Scientist: How does an antibody grip a surface where greasy loop residues sit beside charged glutamates? Our target is a ketosteroid isomerase family protein from Cyanophyceae.

Target: MTIANTEHSRITIEGIDEPTISRYFETLNAGEFGQTAGLFAESGTLIAPFEEGVTGREAIEAYLSEEAKGLIAFPRQGTREVFEDGSLQIVVVGKVQTPLFTVNVEWTFRLTPAGQIESVTVKLLANPRELLNLRQFA

Starting antibody Fv: VH: QVQLVQSGAEVKKPGASVKVSCKAFGYTFTNYDIHWVRQAPGQGLEWVGWINPDSGETNYAQKFQGRVTMTRDTSISTAYMELSRLRSDDTAVYYCARVDLRYNALDIWGQGTMVTVSS VL: DIQMTQSPSSVSASVGDRVTIACRASESVQIFFNWYQQRPGKAPQLLIYARKQLQSGVPSRFSGSGSGTDFTLTINSLQPEDFATYYCQQVLQYPVTFGGGTKLEIK

Folding the sequences together gives this model.
Amino acid sequence: MTIANTEHSRITIEGIDEPTISRYFETLNAGEFGQTAGLFAESGTLIAPFEEGVTGREAIEAYLSEEAKGLIAFPRQGTREVFEDGSLQIVVVGKVQTPLFTVNVEWTFRLTPAGQIESVTVKLLANPRELLNLRQFA
Amino acid sequence: QVQLVQSGAEVKKPGASVKVSCKAFGYTFTNYDIHWVRQAPGQGLEWVGWINPDSGETNYAQKFQGRVTMTRDTSISTAYMELSRLRSDDTAVYYCARVDLRYNALDIWGQGTMVTVSS
Amino acid sequence: DIQMTQSPSSVSASVGDRVTIACRASESVQIFFNWYQQRPGKAPQLLIYARKQLQSGVPSRFSGSGSGTDFTLTINSLQPEDFATYYCQQVLQYPVTFGGGTKLEIK
Repeated sequence: MTIANTEHSRITIEGIDEPTISRYFETLNAGEFGQTAGLFAESGTLIAPFEEGVTGREAIEAYLSEEAKGLIAFPRQGTREVFEDGSLQIVVVGKVQTPLFTVNVEWTFRLTPAGQIESVTVKLLANPRELLNLRQFA
Repeated sequence: QVQLVQSGAEVKKPGASVKVSCKAFGYTFTNYDIHWVRQAPGQGLEWVGWINPDSGETNYAQKFQGRVTMTRDTSISTAYMELSRLRSDDTAVYYCARVDLRYNALDIWGQGTMVTVSS
Repeated sequence: DIQMTQSPSSVSASVGDRVTIACRASESVQIFFNWYQQRPGKAPQLLIYARKQLQSGVPSRFSGSGSGTDFTLTINSLQPEDFATYYCQQVLQYPVTFGGGTKLEIK
């Protein structure tokens, strides 16, 4: 029996222990965009900065393969809110490293009660006041 | 009201050095990287490098490595670019420009400083 | 290095015309793509960032489109102040590179 060794950096996010969120960032950083897209609900939506949104797993995988290659996310901390129907909102703040520069980012995830990503919205944070909470990790 | 104001034109001989200043007004100087871009007469834009005014960190295009030094003085909100061992093909307008870190675009430009290198 | 190739190098047009200017990158630059306008004797000015986002104060007759390696700047209903040189720029990786420019001249 041959076991593939795909181990990469584990991602720990202060205040967030939902496995779907950790797997989102781990697979994204590994460039395994099919696995990233698989975390979404069938009609799930990815809303990247300056974009109208990409709906569906196939479209999300294609988008990430074209636009997210070579970008590394460093999520740091987050908060969560649980709704009465068991769905979740999770807000994560951190950084994204490009080959040229680092940008501060906020991810807002909406999870179904089954733990699939219904939507994630990615927002760039460049206002100095917005950056104060992120500077603790620089 | 946000602007970058550069030092005046310079005429230099080959082998000399030039130091161009770029003073920032109307924003927090240390929050935005400063890029330097030059334009030879009748030519396009060429990136020289950048400085982070908060940390002093720099990055230079390979072509200029070893001849260019970028510095700043945060007490007067001023960035500097010094180019040494000047050659006639260094004759150009030198621009400083501020970059917005969210999308890394040069959103505010100085008026430019003409540097003429002639024997 | 990522090469940025603009075409045409110059174009003649009349006030009121629609003009398109192309820029091709030698490899994908993703969203890290900008357009600048340079009027004669002036410094460049940021026109479009992140492929299609208009900078504050830029008229809506300007638009950007494209992705990956192929990008287009469109100017609808040209005005006298639009006669300038236009530069594309990639900011994905070092060295930061500009296109060779497209000069838009009055016909």

Colleague: The structures and binding effects here are all predictions, not experimental findings. H: and L: mark the heavy and light chains, unprefixed residues are the target's, and numbering is sequential along each chain. Each mutant is built on, and compared with, the best design so far, the template.

Scientist: How would you categorise H:Asn31 to Tyr with L:Ala50 to Phe?

Colleague: Strongly affinity-reducing, by prediction. H:Asn31 rests on Pro128 and L:Ala50 on Phe50, but the mutant has no reliable pose. Either new ring might crowd the interface.

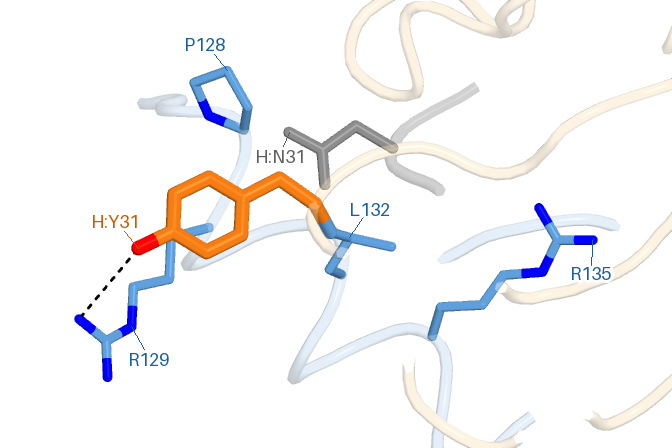
H:Asn31 to Tyr near Pro128 and Arg129, with the old side chain gray, the new orange and target residues blue. Dashes in these pictures mark polar contacts in a single prediction; the text goes by what most predictions agree on, which may be fewer bonds.

Scientist: Is L:Gln30 to Lys neutral for binding?

Colleague: No, it's predicted to be very detrimental. This CDR-L1 glutamine hydrogen-bonds to the Glu67 backbone. With lysine, no convincing complex emerges, suggesting that positive charge cannot replace the amide.

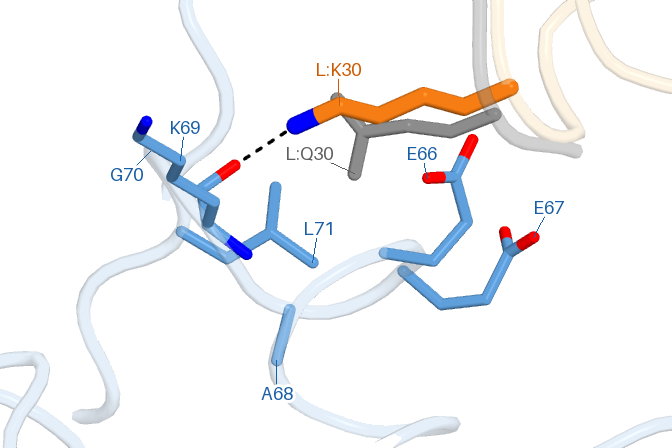
L:Gln30 to Lys beside Glu66, Glu67 and Lys69.

Scientist: Is H:Ala105 to Asn likely to make the binder stickier?

Colleague: No, the prediction is far less sticky. This CDR-H3 alanine has no stable target contact and the mutant's placement is uncertain, so contacts don't explain it.

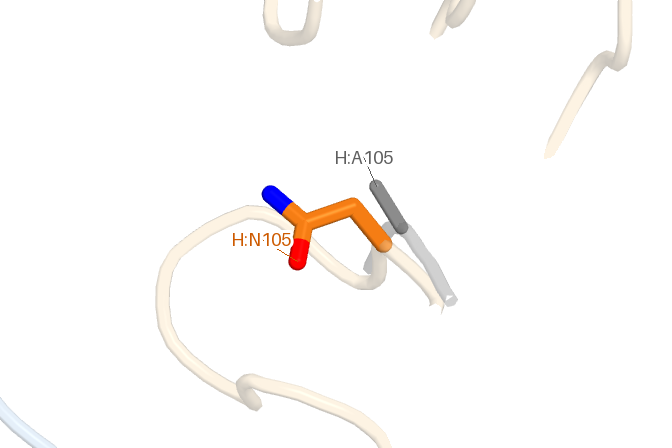
H:Ala105 to Asn, with no target residue near enough to draw.

Scientist: What is the impact of H:Asn31 to Asp?

Colleague: Predicted binding strength increases, making this the template. The CDR-H1 asparagine leans on Pro128, whereas aspartate has no consistent partner, so the contacts leave the gain unexplained.

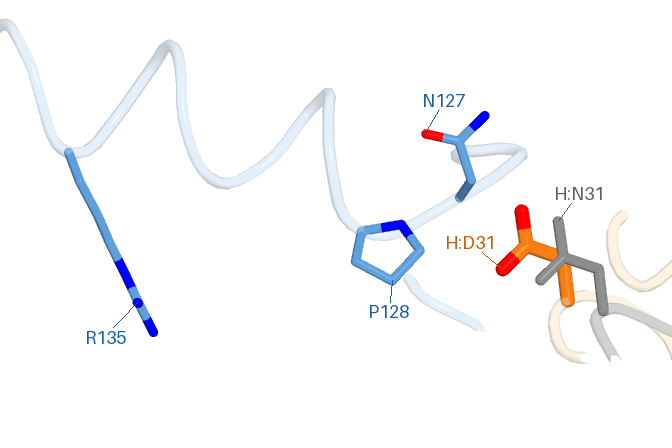
H:Asn31 to Asp near Asn127, Pro128 and Arg135.

Scientist: How do L:Arg51 to Ser and L:Gln93 to Tyr affect recognition?

Colleague: Modelled recognition suffers badly, with no dependable pose. L:Gln93 only grazes Pro99 and Leu100, while L:Arg51 in CDR-L2 forms salt bridges with Glu51 and Glu67. Losing that charge is a plausible cause, though not isolated.

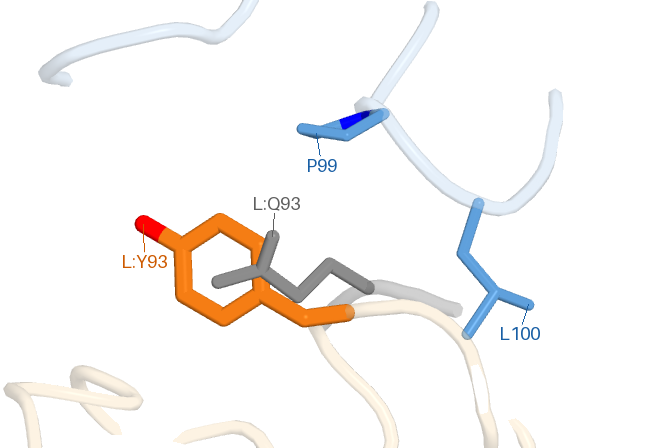
L:Gln93 to Tyr, laid onto the template's pose beside Pro99 and Leu100.

Scientist: Do H:Leu101 to Ile, H:Tyr103 to Asp, L:Tyr49 to Arg and L:Gln93 to Arg weaken or strengthen binding?

Colleague: They greatly weaken computed binding. H:Ile101 meets Ala126 and L:Arg93 meets Pro99, but both tyrosine contacts with Phe50 disappear. Charged replacements probably suit that hydrophobic ring poorly.

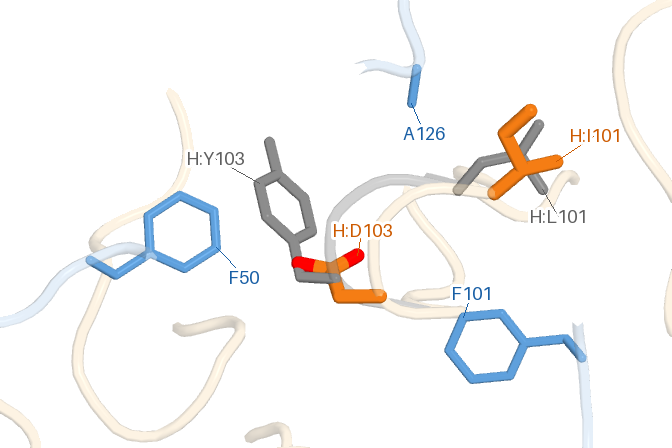
H:Leu101 to Ile and H:Tyr103 to Asp, with Phe50, Phe101 and Ala126.

Scientist: How would you class H:Arg102 to Asn with L:Phe32 to Trp?

Colleague: As sharply reducing predicted affinity. The arginine lies along Leu124, Leu125 and Ala126, and L:Phe32 nestles against Leu71, Thr98 and Phe101. The mutant finds no clear pose; asparagine may be too short, or tryptophan too bulky.

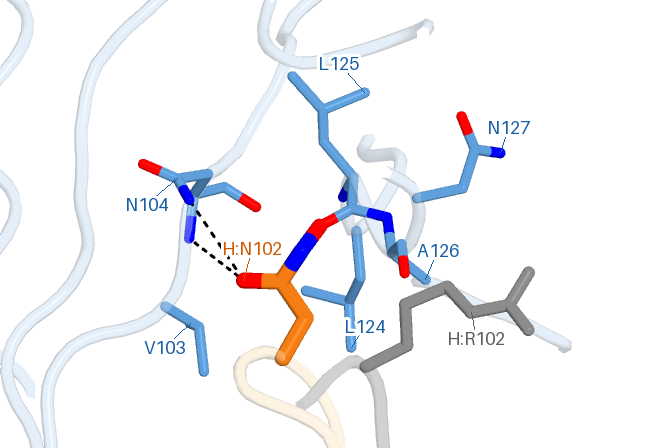
H:Arg102 to Asn beside Leu124, Leu125 and Ala126.

Scientist: Are H:Leu101 to Ile, H:Tyr103 to Leu and L:Arg51 to Thr neutral together?

Colleague: No, they're modelled as highly detrimental, leaving the pose unresolved. They remove a ring that contacts Phe50 and the charge that pairs with Glu51 and Glu67. Either loss could matter.

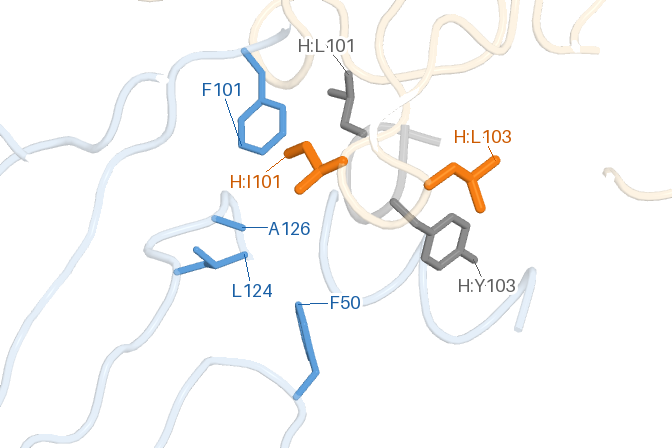
H:Leu101 to Ile and H:Tyr103 to Leu, near Phe50 and Phe101.

Scientist: Would H:Arg102 to Glu, H:Asn104 to Leu and L:Gln30 to Gly make it stickier?

Colleague: No, it's expected to be much less sticky. The originals touch the Leu124 to Ala126 stretch, Phe101 and the Glu67 backbone, respectively. With all three changed and no trustworthy pose, blame can't be assigned.

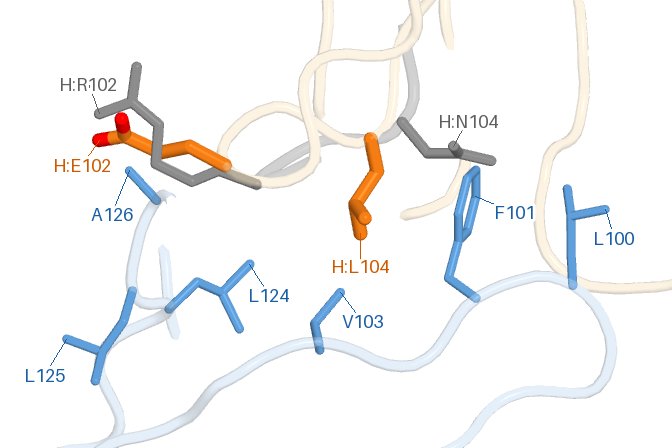
H:Arg102 to Glu and H:Asn104 to Leu, near Phe101 and Leu124.

Scientist: Identify the impact of H:Arg102 to Tyr, L:Gln93 to Gly and L:Tyr94 to Ile.

Colleague: Computed binding strength decreases. H:Tyr102 trades Leu125 for Phe50. L:Ile94 still touches Leu100 but lacks tyrosine's hydrogen bond to its backbone. L:Gln30 also loses its Glu67 bond and L:Ile31 its Phe50 contact, and these losses may add up.

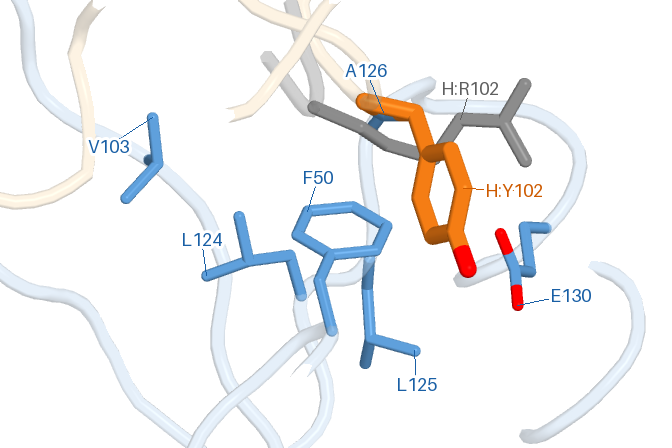
H:Arg102 to Tyr among Phe50, Leu124 and Ala126.

Scientist: Help me understand the effect of H:Val99 to Met.

Colleague: Predicted recognition suffers greatly. Neither side chain steadily touches the target, and H:Leu101 even gains contact with Phe101, so the contacts offer no explanation.

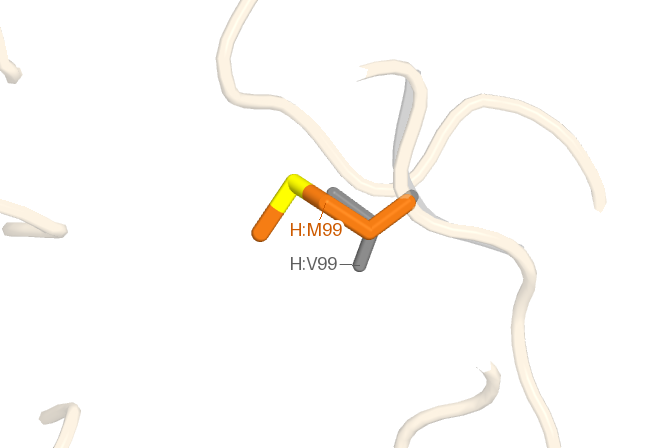
H:Val99 to Met, with no target residue within drawing range.

Scientist: Do H:Arg102 to Tyr and H:Tyr103 to Leu weaken or strengthen binding?

Colleague: They weaken it, by prediction. H:Tyr102 adds Phe50 to arginine's partners, while H:Leu103 loses hold of it. New contacts from H:Leu101 to Phe101 and L:Val91 to Leu100 apparently don't compensate for the swaps.

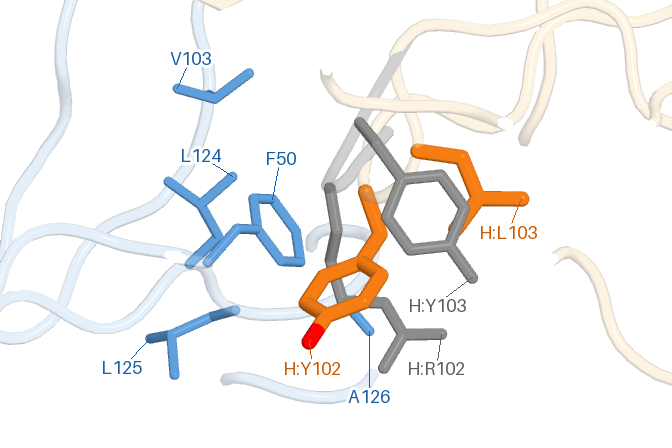
H:Arg102 to Tyr and H:Tyr103 to Leu, beside Phe50 and Leu124.

Scientist: Categorise L:Ile31 to Asn with L:Lys52 to Tyr.

Colleague: Severely affinity-reducing as modelled, with no settled pose. L:Ile31 presses on Phe50 and bonds to Glu67 through its own backbone; L:Lys52 merely brushes Phe50 and Glu51. Polar asparagine may cover Phe50 poorly, or tyrosine may crowd it.

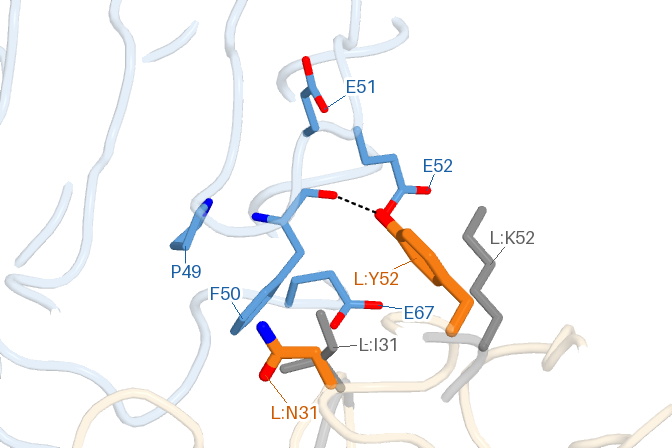
L:Ile31 to Asn and L:Lys52 to Tyr, around Phe50, Glu51 and Glu67.

Scientist: Is combining H:Leu101 to Asn, H:Arg102 to Tyr and L:Tyr94 to Pro neutral?

Colleague: No, it's predicted to be beneficial, and all three enter the template. Where leucine only skims the surface, H:Asn101 sits against Phe101 and Val103 and hydrogen-bonds to the Thr102 backbone. H:Tyr102 again trades Leu125 for Phe50. L:Pro94 gives up the backbone bond but covers both Pro99 and Leu100, while H:Val99 and L:Val91 gain contacts on that loop. This grip may outweigh the contacts lost by H:Tyr103, L:Gln30 and L:Phe32.

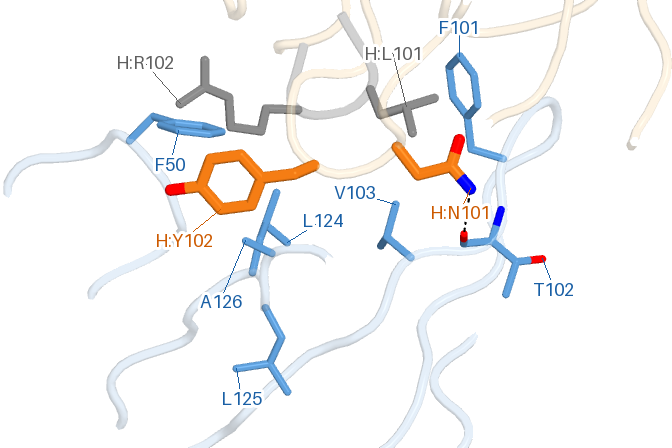
H:Arg102 to Tyr and H:Leu101 to Asn, with Phe50, Phe101, Thr102 and Val103.

Scientist: Are H:His35 to Trp and H:Tyr102 to Arg likely to make it stickier?

Colleague: Yes, stickier by prediction, and both carry forward. Histidine hardly reaches Phe101, whereas the larger tryptophan meets Leu100 and Phe101. Arginine leaves Phe50 and regains Leu125. H:Trp50 now touches Leu100, H:Tyr103 returns to Phe50 and L:Gln30 recovers its Glu67 bond, although H:Val99 and L:Val91 let go. Either swap could be responsible.

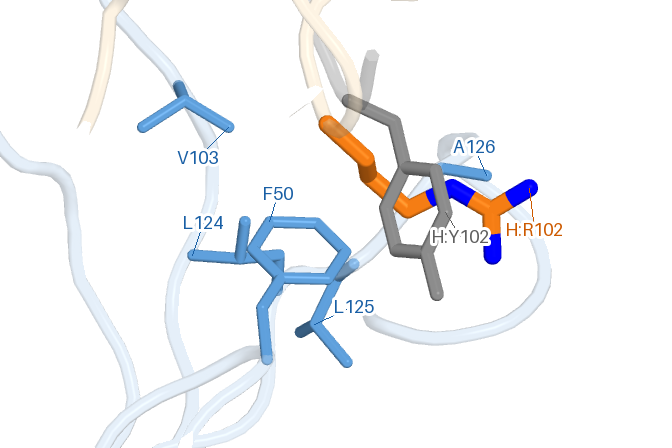
H:Tyr102 to Arg near Phe50, Leu124, Leu125 and Ala126.

Scientist: What impact do H:Asn101 to Arg, L:Arg51 to Lys, L:Leu92 to Gly and L:Val96 to Leu have?

Colleague: Predicted binding strength falls steeply, without a credible pose. Arginine may not fit asparagine's place by Thr102, and lysine may bridge the glutamates less well. Glycine also removes a side chain touching Pro99, and leucine adds bulk beside Leu100.

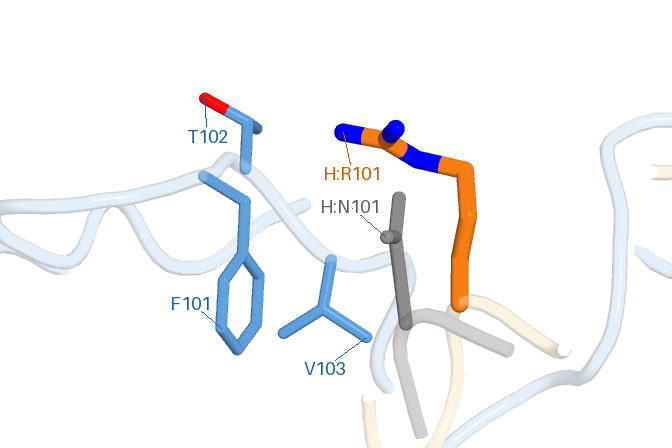
H:Asn101 to Arg beside Phe101, Thr102 and Val103.

Scientist: I wonder how H:Asp33 to Leu, H:Val99 to Met, H:Asn101 to Leu and H:Asn104 to Leu affect recognition.

Colleague: Modelled recognition improves, and this becomes the template. All four new side chains gather around Phe101, with H:Leu101 also touching Val103 and H:Leu104 reaching Leu124. H:Asp31 gains a hydrogen bond to Asn127. Burying the ring plausibly outweighs losing bonds to the Thr102 and Lys69 backbones, plus the contacts of H:Arg102 with Leu124 and H:Tyr103 with Phe50. H:Met99 alone fares badly in an earlier template, so its value seems to depend on its neighbours.

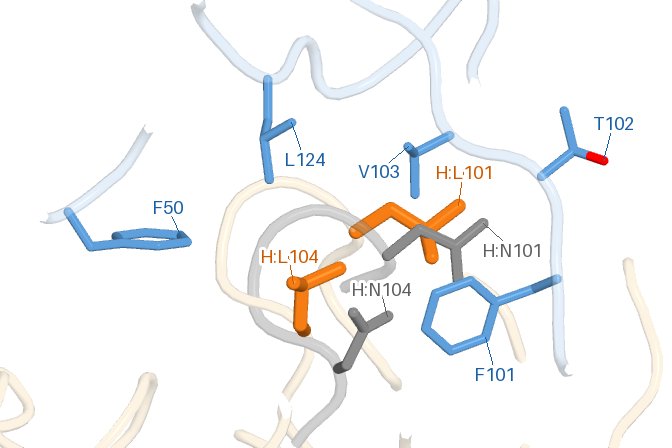
H:Asn101 to Leu and H:Asn104 to Leu, with Phe101, Val103 and Leu124.

Scientist: Which design is best overall?

Colleague: That last mutant, predicted to be far better than the start: VH: QVQLVQSGAEVKKPGASVKVSCKAFGYTFTDYLIWWVRQAPGQGLEWVGWINPDSGETNYAQKFQGRVTMTRDTSISTAYMELSRLRSDDTAVYYCARMDLRYLALDIWGQGTMVTVSS VL: DIQMTQSPSSVSASVGDRVTIACRASESVQIFFNWYQQRPGKAPQLLIYARKQLQSGVPSRFSGSGSGTDFTLTINSLQPEDFATYYCQQVLQPPVTFGGGTKLEIK

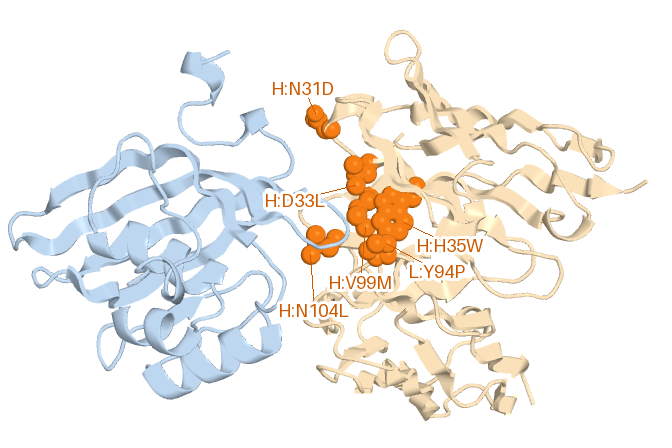
The whole final complex, target pale blue and binder pale orange, with side chains that differ from the start as orange spheres.

Scientist: So what does this target want from a binder?

Colleague: The predictions favor a hydrophobic enclosure for the loop from Pro99 to Phe101. H:Leu33, H:Trp35, H:Trp50, H:Met99, H:Leu101 and H:Leu104 surround Phe101, while L:Pro94, L:Val96 and the tryptophans cover Leu100. The swaps here arrive in groups, so they are best treated as sets.

Phe50 is favored with L:Ile31, L:Tyr49 and a small L:Ala50 against it, and Leu125 and Ala126 with the long H:Arg102. The preferred polar partners are L:Arg51 for Glu51 and Glu67, the L:Gln30 amide for the Glu67 backbone, and H:Asp31, which in the final model bonds to Asn127 and forms a salt bridge with Arg129.

The predictions disfavor L:Lys30, H:Asn105 and H:Met99 without its accompanying swaps, along with combinations that replace L:Arg51 or put charges in place of the tyrosines beside Phe50.